# Fitting a helical minibinder to adenylyl-sulfate kinase

The target, adenylyl-sulfate kinase from Comamonadaceae: MTSESERPALSPAPILWITGLSGVGKSTLARSLVAVLRAQGQRPLLLDGDELRQLLEAPEEQDSHLPAQRLQRAWRTARMAQWAALQGIPVIVATISLRHDVQAWSRAGLAPYAEILLQADLELLRRRKPALYGAPGGVPVPHVVGIDVVAEYPIRPELVLQQDFAEGSRSRHLDQALDLWLALRGQPLEAC

The starting binder, 63 residues long: QLSSKEYIRAKMEEFYRRVREYRREYRRAERAAAGDDDEEGLEADEEAFDEAFEEFLPAFLAL

Here is the predicted structure of the unmutated complex.
């Protein structure tokens, strides 16, 4: 008998990346999706930006908006998602991470891979998070993505969701995200 | 800095243990559905997972 025993190679699990400006509802959508999937017997790993800051940064740095720390978060998140997916763990990511270089790296190296962009009117975001975006007419808060830091939105997201915080929007967004996830789980390994 | 890197290492090891527990349960179910329900195969799967994390962690901490 040969010694070619045989841990079967795992197929990479899918990654769904939910992105958008702070306050747009990324975490709400991601958690709702995970809850539905868990009720159906799936166990995706959720990489949520608020939780990742607690995991990956000292407490005194967790509210930092400095560009270097923001970029480091983006790359750490992408590498954790890649690692988990390569181990056969389906991953849902919910983070701002609006950087084209990180997005391109993720799409090129992670398959099956899909992006959801959640968009909202900036005025709505200001009303919901005035401490972050600044009250109308107030002193600008520095280093805010979408204000003084350029938001590099995904070039070809598989799904764009308009967030108006109206009744029914959450349910529609969840249905659309669930449909995308199920399609992503049905995709075969890329032959590329 | 050293204390920051040590903090992150400890948190990543804690994260790893949590994920390992969840993964074992779901891999057992997935393997059973595929007809591969044996404990020896699951242990080998977990050893591969442990090795992958040990390889990943130093590169991650260097970020």
């Amino acid at each position: 008998m040969t010694s070619e025993s045989e841990r079967p190679a795992l197929s990479p699990a899918p990654i769904l990346w939910i992105t958008g400006l702070s306050g747009v509802g990324k975490s709400t959508l991601a958690r709702s999706l995970v809850a539905v999937l868990r009720a159906q017997g799936q166990r995706p790993l959720l990489l949520d930006g608020d939780e990742l800051r607690q995991l990956l940064e000292a407490p005194e740095e967790q509210d930092s908006h400095l560009p270097a720390q923001r970029l480091q978060r983006a790359w750490r998140t992408a590498r954790m998602a890649q690692w988990a997916a390569l181990q056969g763990i389906p991953v849902i990511v919910a983070t701002i991470s609006l950087r084209h270089d990180v997005q391109a790296w993720s799409r090129a190296g992670l398959a099956p891979y899909a992006e959801i962009l959640l968009q909202a009117d900036l005025e709505l975001l200001r009303r919901r998070k005035p401490a972050l975006y600044g009250a109308p007419g107030g002193v600008p808060v520095p280093h805010v993505v979408g204000i003084d830091v350029v938001a590099e939105y995904p070039i070809r997201p598989e799904l764009v969701l308009q967030q108006d915080f109206a009744e029914g929007s959450r349910s529609r967004h969840l249905d659309q995200a669930l449909d995308l996830w199920l399609a992503l789980r049905g995709q075969p390994l890329e032959a590329c | 800095q050293l204390s920051s890197k040590e903090y992150i290492r400890a948190k990543m090891e804690e994260f790893y243990r949590r994920v390992r527990e969840y993964r074992r349960e779901y891999r057992r179910a997935e393997r059973a559905a595929a007809g591969d329900d044996d404990e020896e195969g699951l242990e080998a799967d977990e050893e591969a997972f442990d090795e992958a994390f040990e390889e990943f962690l130093p590169a991650f901490l260097a970020l």

The site is largely helical. Target Leu45, Leu55, Leu56, Met80 and Trp83 form a hydrophobic patch, flanked by Arg76, Arg79 and Gln87 and by loops carrying Arg43 and Ile89. The binder covers it with two helices, using Ile8, Met12 and Phe15 from the first and Phe49, Phe53, Phe56 and Phe60 from the second.

Every structure here is modeled, and every verdict on binding is computed, not measured. Each mutant makes one or more swaps in the running best binder and is compared with it.

## The hydrophobic patch

Q: How do K11D and M12Q together affect the starting design?

A: Predicted binding is sharply reduced. On the binder's first helix, Lys11 rests against target Leu55 and Met12 against target Met80, whereas the mutant cannot be placed reliably on the target. A short acid and a polar amide probably make poor covers for this greasy surface, though the blame cannot be divided between them.

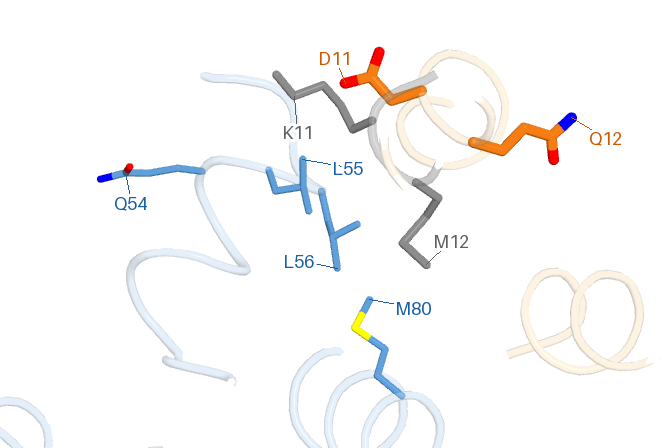
K11D and M12Q beside target Gln54, Leu55, Leu56 and Met80, with old side chains gray, new ones orange and target residues blue. Dashes in these pictures mark polar contacts in a single prediction; some don't hold up in repeat predictions, and the text doesn't count them.

Q: What does K11N do on its own?

A: This mutant outperforms the start in silico. Binder Asn11 keeps the contact with target Leu55 and adds a hydrogen bond to its backbone. The likely benefit is a neutral amide that satisfies a backbone polar group while still lying against the leucine. K11N is carried forward.

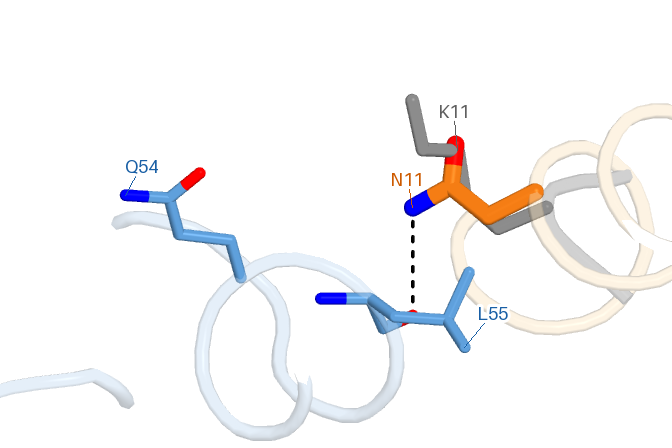
K11N with target Gln54 and Leu55.

Q: What follows from combining E25I and F60E?

A: The pair is predicted to destabilize the complex severely and is dropped. Binder Glu25, on the first helix, forms a salt bridge with target Arg43, and Phe60, on the second, nestles among target Leu56, Arg76 and Met80. With both replaced, no dependable bound arrangement emerges. Losing the charge pair, putting a carboxylate in place of a packed ring, or both could be responsible.

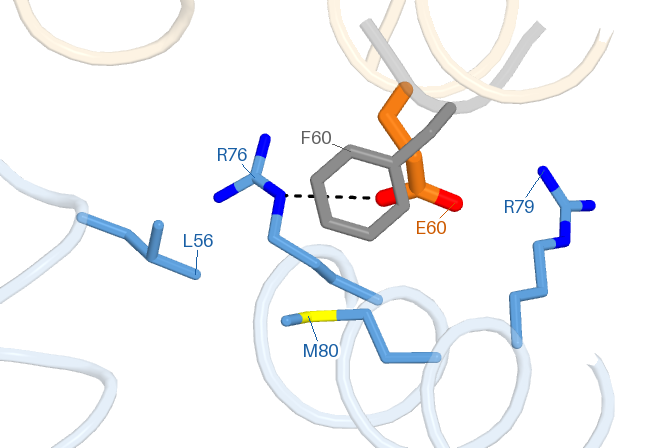
F60E with target Leu56, Arg76, Arg79 and Met80.

## Around target Trp83 and Gln87

Q: How does a mutant with Y26L and A52S fare?

A: It scores above the running best, and both swaps are kept. On the second helix, binder Ala52 only grazes target Trp83 and Gln87, while Ser52 hydrogen-bonds to both and sits against Gln87. Binder position 26 brushes target Arg43 and Gly88 as either tyrosine or leucine. A small hydroxyl pairing with the indole and amide is an appealing explanation, but the serine is not tested alone.

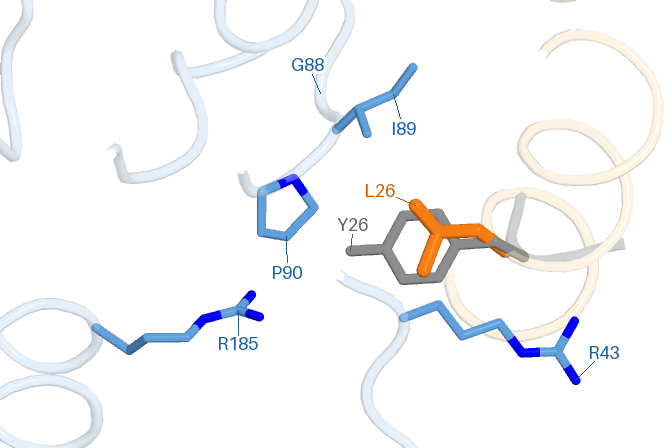
Y26L with target Arg43, Gly88, Ile89, Pro90 and Arg185.

Q: What happens with E25Y and S52G?

A: The mutant scores far below the running best. Binder Glu25 by now meets target Arg43 only lightly, and Tyr25 finds no lasting partner. Gly52 gives up the hydrogen bonds to target Trp83 and Gln87, and binder Phe49 and Phe56 lose touch with target Ile89 and Met80, respectively. Glycine lacks the hydroxyl and tends to loosen helices, which could explain the drop, although the tyrosine may contribute.

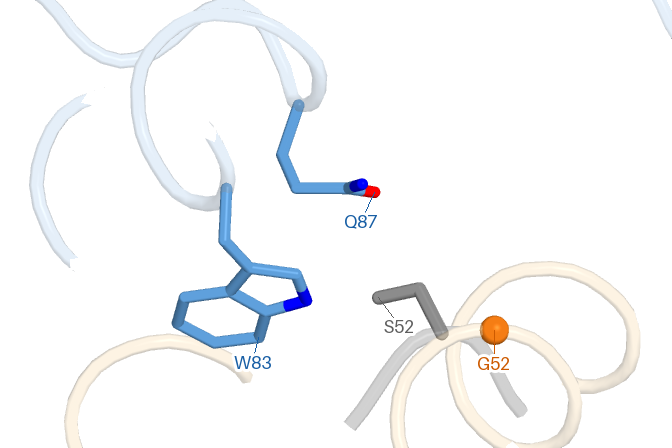
S52G with target Trp83 and Gln87.

Q: What is the effect of R23Y?

A: Predicted binding is essentially unchanged, so the arginine stays. From the first helix, binder Arg23 hydrogen-bonds to the backbone of target Gln87 and leans on target Ile89. Tyrosine lies against both but lacks the hydrogen bond, suggesting that ring packing roughly repays the lost polar contact.

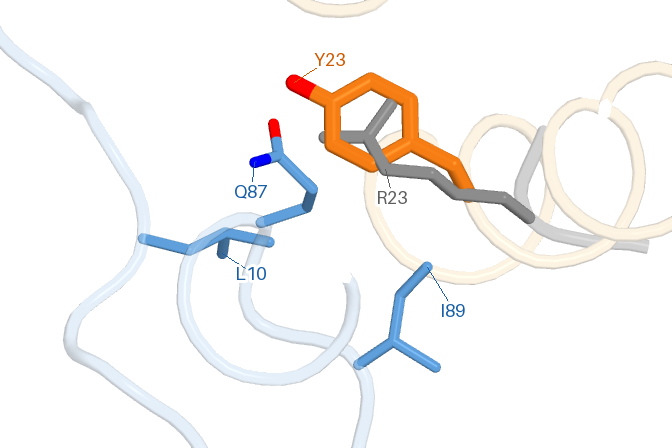
R23Y with target Leu10, Gln87 and Ile89.

## Along target Leu55, Leu56 and Met80

Q: How does N11V compare?

A: It underperforms the running best in silico. Binder Val11 touches target Leu55 and Leu56, but its side chain cannot make asparagine's hydrogen bond to the Leu55 backbone. Binder Tyr7 also loses its bond to the backbone of target Gln54. Together with K11N, this suggests that a polar link matters more here than extra hydrophobic contact.

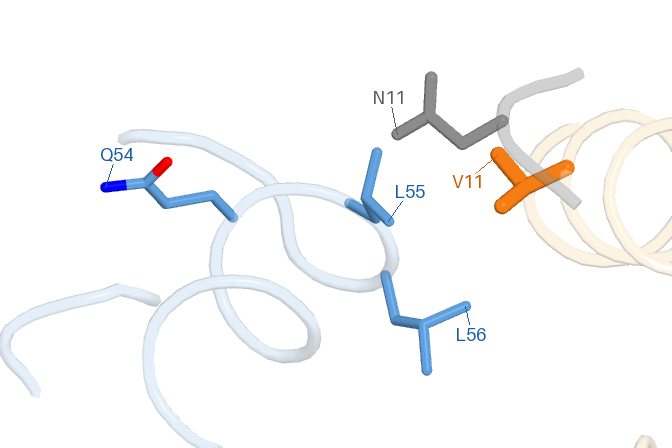
N11V with target Gln54, Leu55 and Leu56.

Q: What do E30R and F56L do together?

A: Predicted binding is reduced, and neither is kept. Binder Phe56 spans target Arg79, Met80 and Trp83, whereas the smaller leucine holds only Trp83. On the first helix, Arg30 replaces a glancing contact at target Gly88 with a hydrogen bond to the backbone of target Ala9 and packing against target Leu10. Lost coverage in the center plausibly outweighs gains at the edge, but the swaps are not separated.

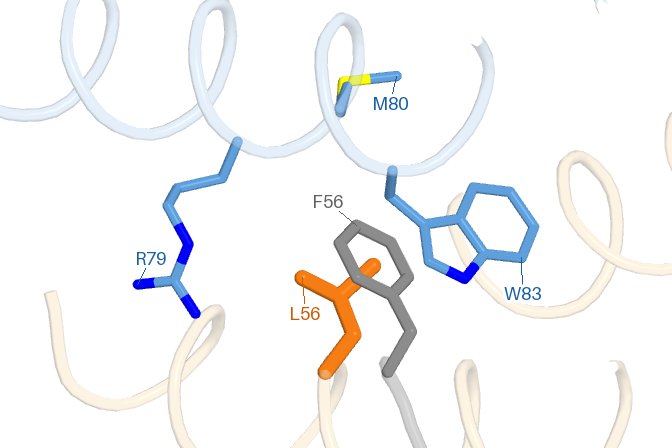
F56L with target Arg79, Met80 and Trp83.

Q: What if I8L accompanies R23Y?

A: The mutant scores about level with the running best and is set aside. Binder Leu8 retains isoleucine's contact with target Leu56 and also reaches target Arg76, while Tyr23 again exchanges a hydrogen bond at target Gln87 for packing. Other first-helix contacts come and go, so the interface seems rearranged with little net effect.

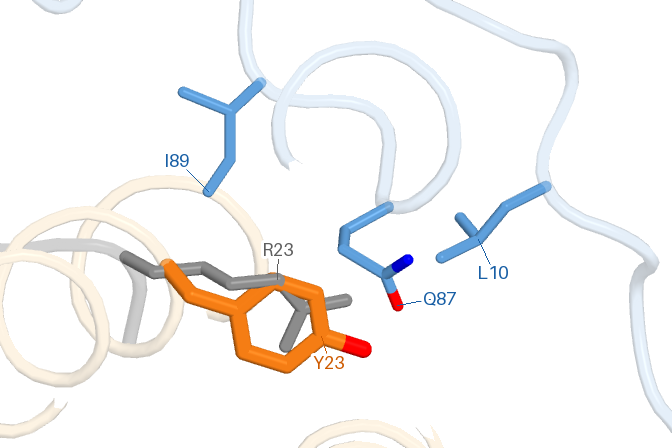
R23Y in the paired mutant, with target Leu10, Gln87 and Ile89.

## The surface beyond the contact patch

Q: What comes of E21P and E47A?

A: Predicted binding is improved, making this the new running best. Neither binder position, 21 on the first helix or 47 on the second, holds a persistent target contact before or after, so the contacts do not explain the gain. Removing negative charge or altering helix shape might matter. Proline usually disrupts helices, and this paired result does not show that it helps by itself.

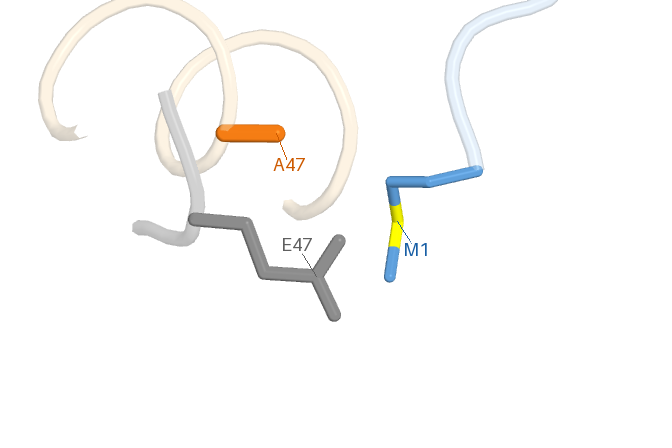
E47A with target Met1.

Q: How do E30A and D37E fare?

A: They leave predicted binding about the same and are not adopted. Alanine removes binder Glu30's faint touch on target Gly88, while binder Leu26 settles against target Arg43 and Ile89. Position 37, in the binder's connecting loop, remains acidic and has no regular partner. Both swaps seem too peripheral to matter much.

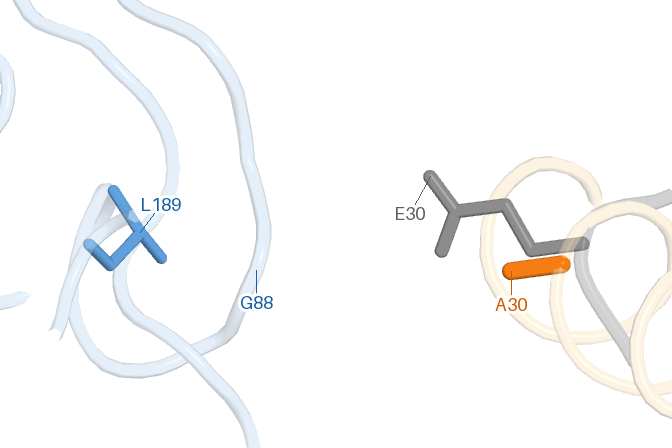
E30A with target Gly88 and Leu189.

Q: What does the charge reversal E55K do?

A: The result is a near tie in silico, so the binder keeps Glu55. Neither side chain at this second-helix position engages the target consistently, which probably explains why either charge is tolerated.

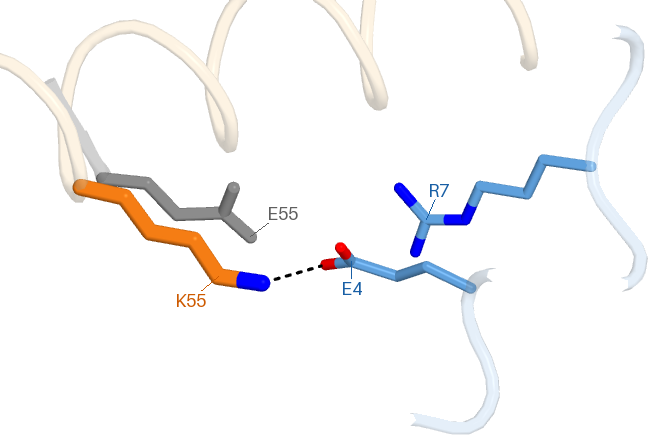
E55K with target Glu4 and Arg7.

## The packing face and its flanks

Q: How does F49L compare with the running best?

A: Predicted binding is effectively unchanged, and the swap is not kept. Binder Phe49 contacts target Trp83, Gln87 and Ile89, and leucine lets go only of Ile89. Binder Val19 meanwhile gains contact with target Trp83. An aliphatic side chain appears sufficient at this spot on the second helix.

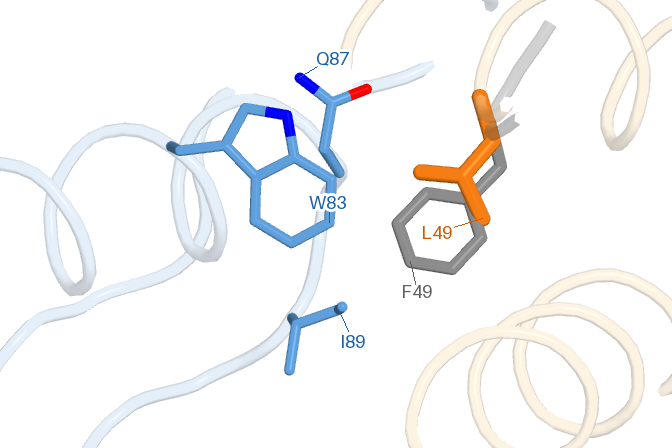
F49L with target Trp83, Gln87 and Ile89.

Q: What happens when I8L is paired with A59E?

A: The mutant scores about even with the running best, which stays in place. Either isomer at binder position 8 rests against target Leu56, and position 59 on the second helix has no lasting partner as alanine or glutamate. Both mutants containing I8L suggest that this contact accepts either branching pattern.

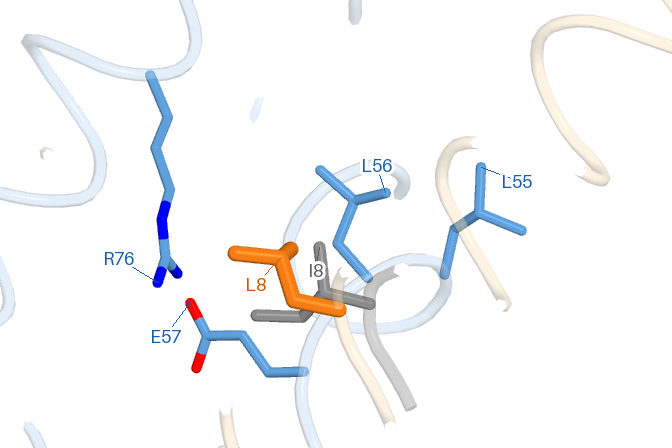
I8L with target Leu55, Leu56, Glu57 and Arg76.

Q: What is the effect of E46L?

A: It is predicted to destabilize the complex and is discarded. Binder position 46, on the second helix, makes no sustained target contact in either form. Elsewhere, binder Asp45 gains a salt bridge to target Arg7, and binder Ser52 loses its packing against target Gln87. The cost may be indirect, as these contacts offer no clear explanation.

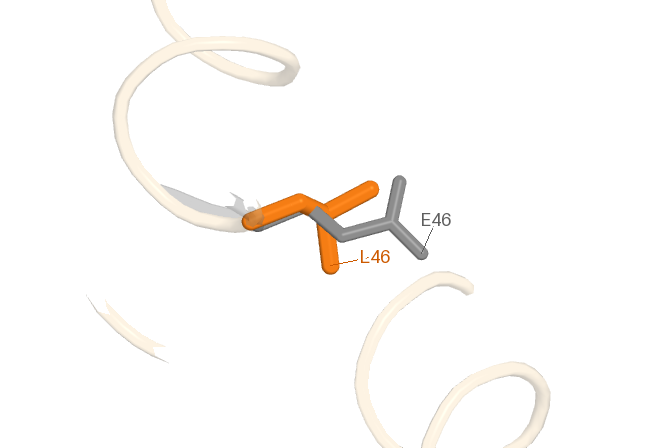
E46L, with no target residue near enough to be drawn.

## The interface as a whole

The overall best design carries K11N, E21P, Y26L, E47A and A52S. It scores far above the start in silico, and its interface is modeled with confidence.

Its sequence: QLSSKEYIRANMEEFYRRVRPYRRELRRAERAAAGDDDEEGLEADEAAFDESFEEFLPAFLAL

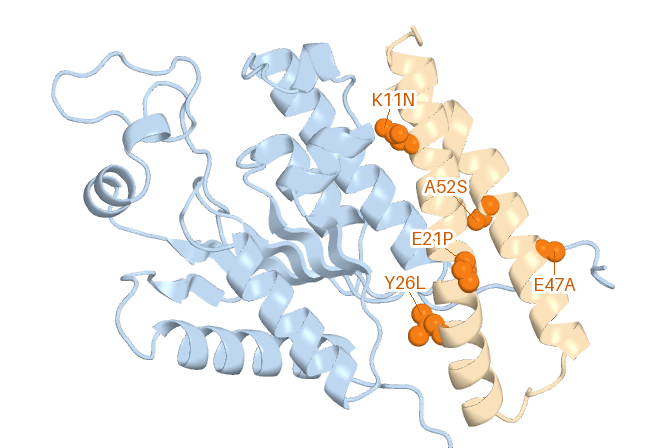
The whole final complex, with the target pale blue, the binder pale orange and side chains that differ from the start as orange spheres.

The predictions favor a hydrophobic center with well-placed hydrogen bonds around it. Binder Ile8, Met12 and Phe15 cover the target's leucines and Met80, while binder Phe49, Phe53, Phe56 and Phe60 cover the helix bearing target Trp83. Leucine appears acceptable at binder positions 8 and 49. Met12, Phe56 and Phe60 are safer retained, though that evidence comes from paired swaps.

At the rim, the favored design uses small polar side chains: binder Asn11 for the backbone of target Leu55, and binder Ser52 for target Trp83 and Gln87. Binder position 23 takes arginine or tyrosine. The predictions argue against acids on the hydrophobic patch, valine at 11 and leucine at 46. With less certainty, they also discourage glycine at 52 and replacing Glu25 with a bulky uncharged side chain.